The site on exosome complex component CSL4 homolog (exos-1) from Caenorhabditis elegans posed a problem of mixed chemistry. Its strands and loops set hydrophobic side chains among basic and acidic ones, and covering such a surface can strip water from charged groups. The binder was an antibody Fv, with heavy (HC) and light (LC) chains each numbered sequentially. All structures and binding outcomes were computed, not measured.

Target: MLAETLVAPGDKVLDAIGEYRMGKGLYEANRRIFASVAGFVNVYGFRDKSDNLVQVIEVRRSEDQLDNELLPFHGAIVTAKVMAVGLRFAKCDIISIGDKVYKKRFSALLPKKKLRPLEPELSEPFKNFVRPNDYILAKVCEDAEIKDKFVLSIAEDELGVVLCRGRFGEPMQKVDWNTVVSTRTGKTEPRKMAKVPQKCTLPTQSVA

Starting design: VH: EVQLVQSGAEVKKPGESLKISCKASGYSFTSYWIGWVRQMPGKGLEWMGIIYPGDSDTNYAGKFKDQVTISADKSISTAYLQWSSLKASDTAMYYCARYYDDSYGYFDLWGQGTLVTVSS VL: DIQMTQSPSSLSASVGDRVTITCRASQSISSYLNWYQQKPGKAPKLLIYAASSLQSGVPSRFSGSGSGTDFTFTISSLQPEDIATYYCQQSYSTPYTFGQGTKVEIK

In silico complex, binder last:
Amino acid sequence: MLAETLVAPGDKVLDAIGEYRMGKGLYEANRRIFASVAGFVNVYGFRDKSDNLVQVIEVRRSEDQLDNELLPFHGAIVTAKVMAVGLRFAKCDIISIGDKVYKKRFSALLPKKKLRPLEPELSEPFKNFVRPNDYILAKVCEDAEIKDKFVLSIAEDELGVVLCRGRFGEPMQKVDWNTVVSTRTGKTEPRKMAKVPQKCTLPTQSVA
Amino acid sequence: EVQLVQSGAEVKKPGESLKISCKASGYSFTSYWIGWVRQMPGKGLEWMGIIYPGDSDTNYAGKFKDQVTISADKSISTAYLQWSSLKASDTAMYYCARYYDDSYGYFDLWGQGTLVTVSS
Amino acid sequence: DIQMTQSPSSLSASVGDRVTITCRASQSISSYLNWYQQKPGKAPKLLIYAASSLQSGVPSRFSGSGSGTDFTFTISSLQPEDIATYYCQQSYSTPYTFGQGTKVEIK
């Protein structure tokens, strides 16, 4: 996984910038992207003036990481990793809030009823929306029945999967709001995609 | 009284079909998952699959997918486990259980079991 | 699929003994682990959910602990009625697999 990778100055971070905007702690040489400081790779999103979701890649020093005393709060937009998919819930780890990366991960649940705005018509399997190892842009919300975990929603069009990989670790490319395609096999998979620019997904960087 | 009552023991020959039942009472049948668990003679518990009777959403363990059919009839609060063609290896005790799927999931209510014996 | 490995497969202990059973998951399952008791000829019965939460009506001599991959089930003072096979089960990801079981007997 590229995010959370520890790098030193001069380490290669990417073979090409792709659709990411280059943030702090990086430089380009020979069309490749390198770390300019020691720290952790961080990927985050925000909305530009035209209301487009923009993804930024950067290297953060350890002192730039968020103190875990600031818990995810209701209404916050977070980046989370899907860890497992169950019957009614996906188990997720919140890794960042806005452009700030947490020092630790916070456990969260993504209920099936929070995958789309209209619950009564949702008969599709959970796996058609998210899968293990997907990264999602989600909103922290409350649930009357869930007391000891953070609860996430991807129901809004702007929320959903922002990074996913196929069975061979290859990047998947967005086809439309509910479909990705393998850059290796050409086969499609369903996902609930976040509304983002359609250019490309981040190429995989191996982590030791 | 909240309970799951299973159909009686079955003695069958290889190749025969079979449908065993699990009748729920004392709670809202359509509001909880019902799972099926196999226990082969002298062996441990195996999670076979689960159904949500409210919408018939089903999930099977890979080894049981296409080997059995899990279904429910919500008008009589009954879940079913069905084979189209039994094998001797299907000889086992079969339990149904209610799955409580809150923030943590577990089987909180079990049927008494149905012994299925398949022999020539 | 997540594989659940229990240890030991069987044990014998005296009334009053402390009994410890372990369960290891093939990957982290956080605290999504349940413990069931199955007495001979009977259906399983839930004892502990969420790794350490005691089900209503279960005697306090039963307890559970652990998180991640390694979990422990303890009977603080073994009683004659505790003769049973004990199973762990993960509820993290489908299929919700069981451990192989641990048979507990009285010496």

## Trial 1: three HC loops

The binder carrying HC G35N/N59E/Y99F was predicted to bind as poorly as the start. The mutations added an amide to CDR-H1 and an acid to CDR-H2, and removed a hydroxyl from CDR-H3. Neither design could be placed reliably on the target, and the start remained the working design.

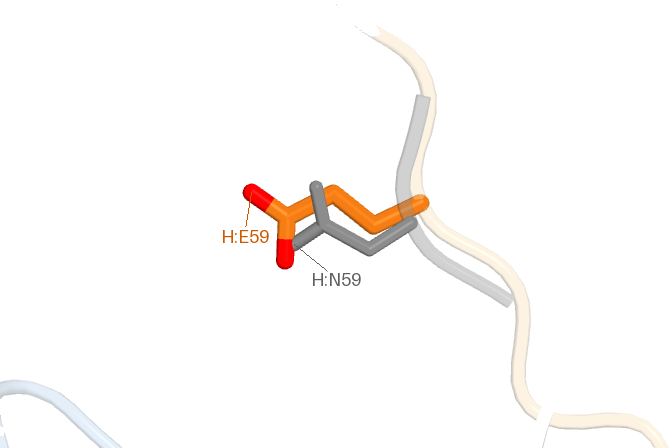
HC N59E, old binder overlaid on the new pose, with the old side chain gray and the new orange; target residues, blue in close-ups, were too distant to draw. Here and below, any dashes link polar atoms that lie close in one sampled model; the text goes by what most predictions agree on, which may be fewer bonds.

## Trial 2: HC 99 and 103

For HC Y99F/S103D, predicted binding was sharply up. A defined pose emerged, with HC F99 against target L87 and HC D103 grazing target K149. A plain aromatic ring suits leucine, but Y99F had not rescued trial 1, so neither mutation could take sole credit. Both entered the working design.

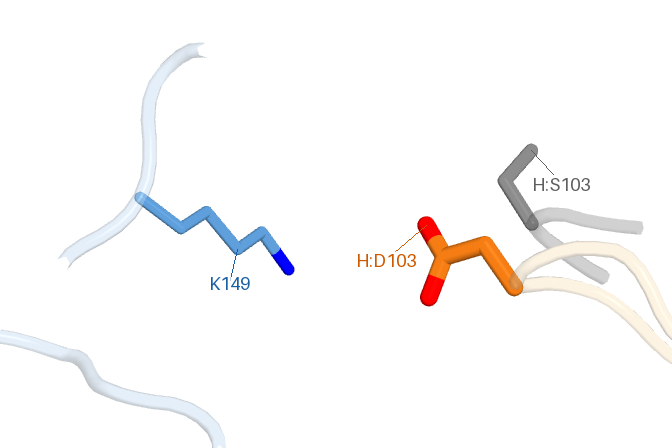
HC S103D with target K149, old binder overlaid on the new pose.

## Trial 3: both CDR3 loops

The binder was altered by HC D103Y and LC S91Y/S93D, and its modelled grip loosened. In a shifted pose, HC Y103 left target K149 for A84, G86 and K91, while LC 91 still lacked a steady partner. LC S93 had touched target A84 and hydrogen-bonded to the V85 backbone; its replacement lay against target K127. LC Y32 and Y92 also lost target K91, suggesting that the new HC contacts did not repay the LC losses. Nothing was kept.

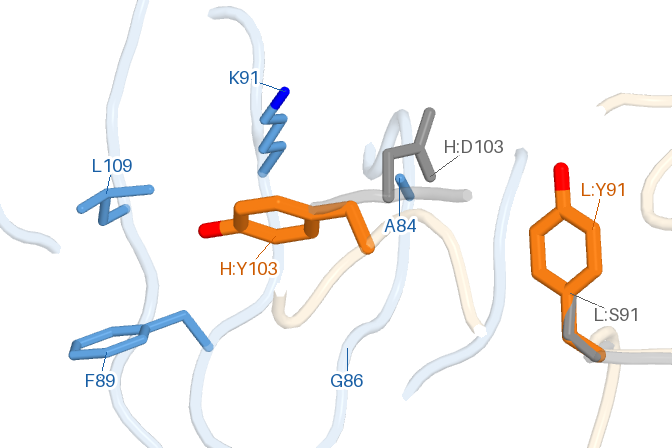
HC D103Y and LC S91Y with target A84, G86 and K91, old binder overlaid on the new pose.

## Trial 4: HC 102 and LC 93

The next change was HC D102N with LC S93D, and the predicted outcome was a steep decline. No reliable pose remained, and both were dropped. HC D102 had held no steady contact, so losing the LC S93 hydrogen bond was a plausible cause, though not an isolated one.

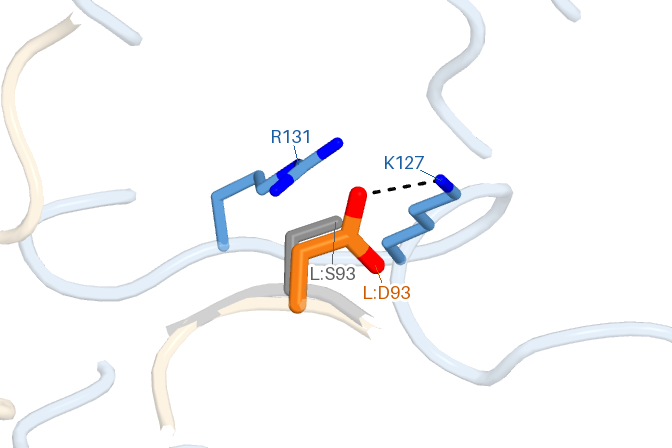
LC S93D with target K127 and R131, old binder overlaid on the new pose.

## Trial 5: CDR-H3 and LC 91

HC D102N/D103Y with LC S91E was evaluated, and the prediction was strongly unfavorable. Two acids left CDR-H3, one of which had brushed target K149, and an acid entered CDR-L3. The placement became too uncertain for contacts to explain the decline. The working design stood.

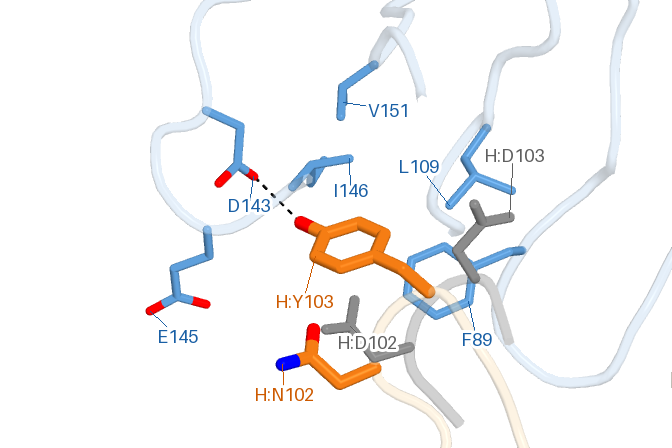
HC D102N/D103Y with target F89, L109, D143 and E145, old binder overlaid on the new pose.

## Trial 6: three CDR-H3 positions

The set HC D102N/D103Y/G105S fell far below the working design in predicted binding. It removed the same two acids and gave a side chain to a glycine that had no steady target contact. Without a trustworthy pose, the cause stayed open. The set was discarded.

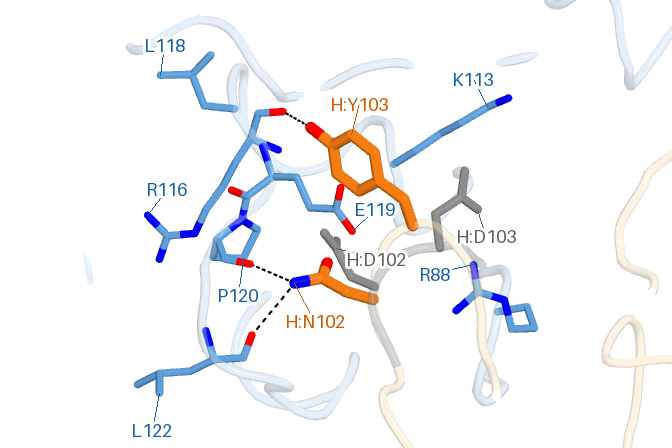
HC D102N/D103Y with target R88, K113 and R116, old binder overlaid on the new pose.

## Trial 7: CDR-H3 and CDR-L1

The binder carrying HC D103Y/G105S and LC S28D far outperformed the working design in predicted binding and replaced it. The pose shifted. Where the aspartate had grazed target K149, HC Y103 lay against target K91 and S107 and hydrogen-bonded to D93, using both ring and hydroxyl. HC S105 gained a hydrogen bond to target K91, while LC 28 still made no steady contact.

HC D101 and D102 formed salt bridges with target K91 and K149 respectively, although HC D57 lost its bridge to target K112. Trial 6 had shared HC D103Y/G105S, so the difference lay in retaining HC D102, adding LC D28, or both.

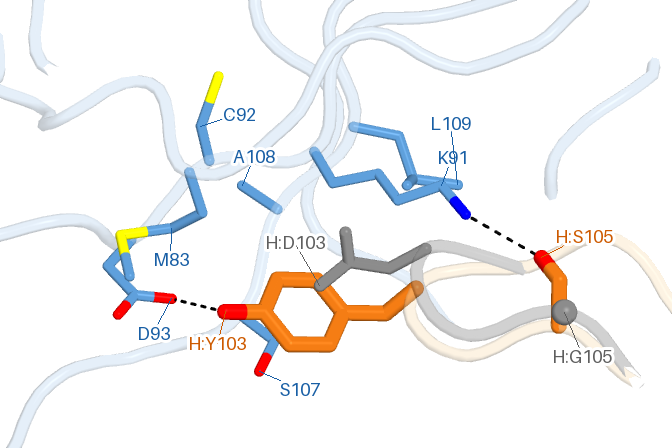
HC D103Y/G105S with target K91, D93 and S107, old binder overlaid on the new pose.

## Trial 8: CDR-H3 and LC 92

For HC D102Y/Y103I/S105D with LC Y92L, computed binding was far down. As the pose moved, HC Y102 traded the target K149 salt bridge for packing against F89, L109 and I146 and a hydrogen bond to D143. HC I103 and D105 left target K91 for E145 and K149 respectively. LC L92 kept target A84 and gained M83 and K91 but lost P132, and HC F99 came off target L87. The new packing apparently could not replace the polar network around target K91. None was retained.

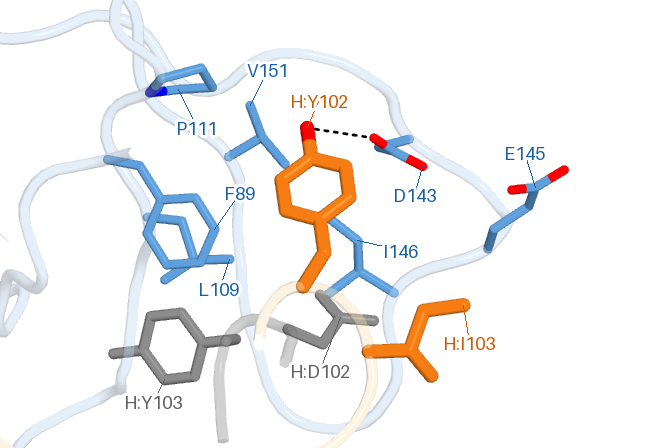
HC D102Y/Y103I with target F89, L109, D143 and E145, old binder overlaid on the new pose.

## Trial 9: HC 55, HC 102 and LC 96

HC D55E/D102M and LC Y96I were introduced, and the predicted grip loosened greatly. The HC aspartates had formed salt bridges with target R88 and K149, and LC Y96 had rested on target L87. Lengthening one acid, removing the other and losing the ring left no dependable pose. Any of these could have contributed, and all were dropped.

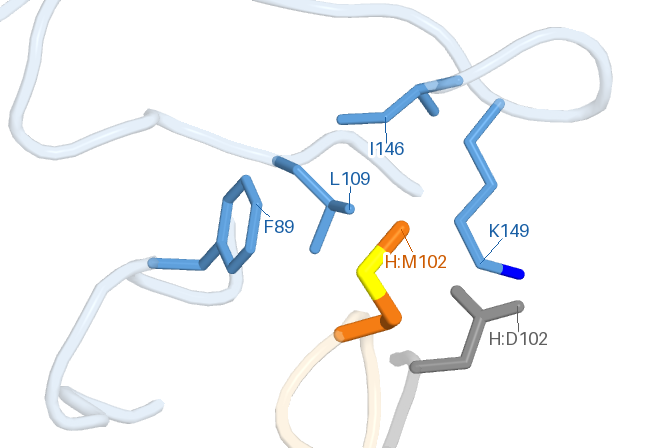
HC D102M with target F89, L109, I146 and K149.

## Trial 10: two sites in each CDR3

The change was HC D102N/L109Y with LC S91E/S93E, and the predicted outcome was an improvement. HC N102 kept its backbone hydrogen bond to target K91 and exchanged the K149 salt bridge for a hydrogen bond to D148, an acid better suited to an amide partner. LC E91 formed a salt bridge with target K91, which serine had scarcely reached, while HC D101 gave up that bridge and settled against target F89. HC 109 and LC 93 made no steady contact before or after.

All four entered the working design. HC D102N and LC S91E had both appeared in trial 5, so their value probably depended on the surrounding residues and pose.

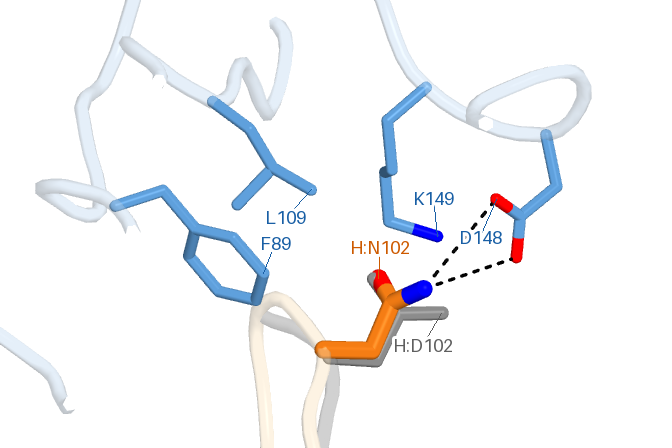
HC D102N with target F89, L109, D148 and K149.

## Trial 11: HC 101 and LC 96

HC D101E with LC Y96F was evaluated, and the computed call was about neutral. The longer acid went beyond touching target F89 to pack against L87, R88 and F89 and hydrogen-bond to their backbone. HC N102 lost its backbone bond to target K91, perhaps offsetting that gain. LC F96 kept the contact with target L87 without a hydroxyl. The working design was unchanged.

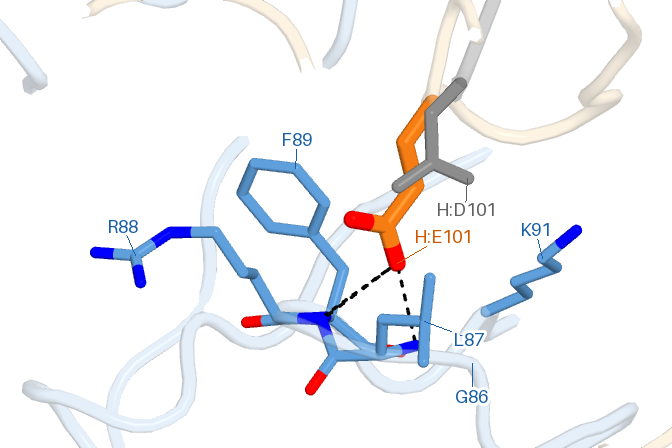
HC D101E with target L87, R88, F89 and K91.

## Trial 12: HC 101 and 105

The pair HC D101E/S105N slightly underperformed the working design in predicted binding. HC E101 again reached the target backbone, and HC N105 hydrogen-bonded to target K91 as serine had. However, that lysine lost its bonds to LC E91 and the HC Y103 backbone, possibly because the larger amide crowded it. Neither mutation was kept.

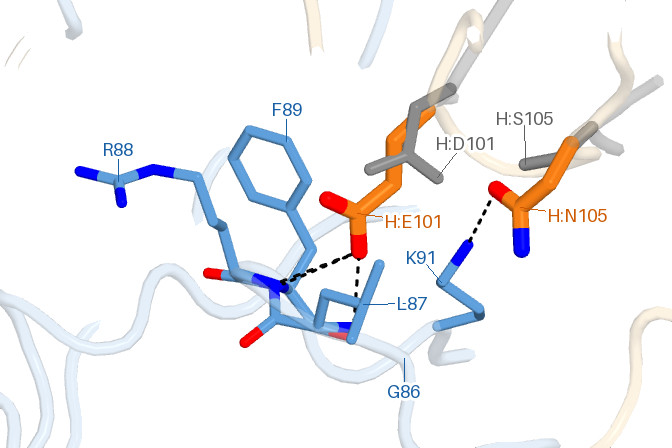
HC D101E/S105N with target L87, R88, F89 and K91.

## Trial 13: HC 101 and 102

The binder carrying HC D101M/N102Y was predicted to bind far less well than the working design and was set aside. The old residues had touched target F89 and hydrogen-bonded to K91 and D148; their replacements yielded no credible pose. As in trials 8 and 9, bulk at HC 102 may have been harmful, though it was never tested alone.

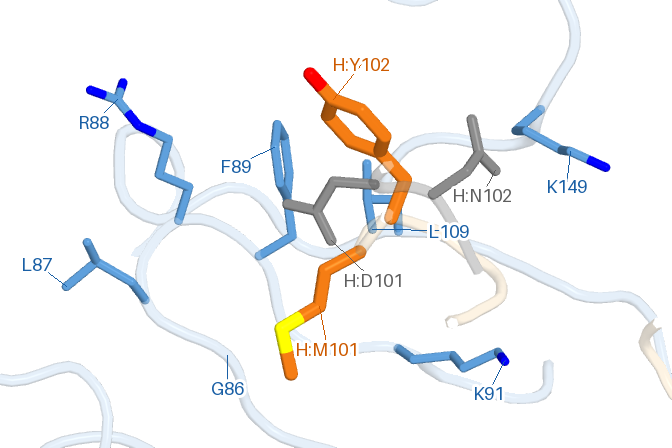
HC D101M/N102Y with target F89, K91, L109 and K149.

## Trial 14: LC 32

For LC Y32F, predicted binding was essentially flat. Either CDR-L1 ring lay against target M83, A84 and K91, suggesting that the hydroxyl mattered little, although some HC contacts rearranged. The tyrosine stayed.

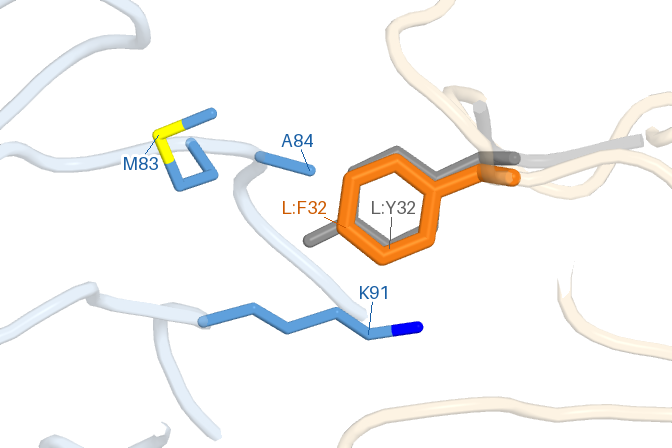
LC Y32F with target M83, A84 and K91.

## What the predictions favored

The best design came from trial 10 and was predicted to bind far better than the start. It carried HC Y99F/D102N/S103Y/G105S/L109Y and LC S28D/S91E/S93E.

Final design: VH: EVQLVQSGAEVKKPGESLKISCKASGYSFTSYWIGWVRQMPGKGLEWMGIIYPGDSDTNYAGKFKDQVTISADKSISTAYLQWSSLKASDTAMYYCARFYDNYYSYFDYWGQGTLVTVSS VL: DIQMTQSPSSLSASVGDRVTITCRASQDISSYLNWYQQKPGKAPKLLIYAASSLQSGVPSRFSGSGSGTDFTFTISSLQPEDIATYYCQQEYETPYTFGQGTKVEIK

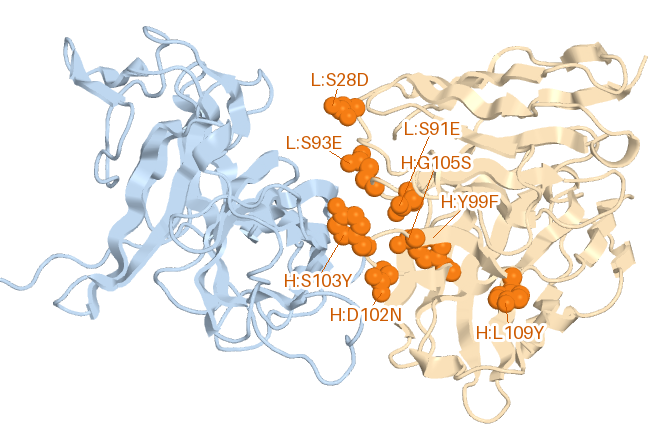
The final complex, target pale blue and binder pale orange, with side chains differing from the start as orange spheres.

The predictions favored a largely aromatic enclosure for target L87, built from HC W33, I50, N59 and F99 with LC Y96. Target R88 paired with the acids HC D55 and D57 and lay against HC W33 and Y52. Rings at LC 32 and 92 covered the patch around target A84.

Target K91 was best served by an acid at LC 91, a small hydrogen-bonding residue at HC 105, and a tyrosine at HC 103 that also reached target D93. HC 101 tolerated either acid, and HC 102 suited aspartate or, in the final setting, asparagine. The combinations to avoid were those placing bulky residues at HC 102 or buying new contacts at the expense of the network around target K91.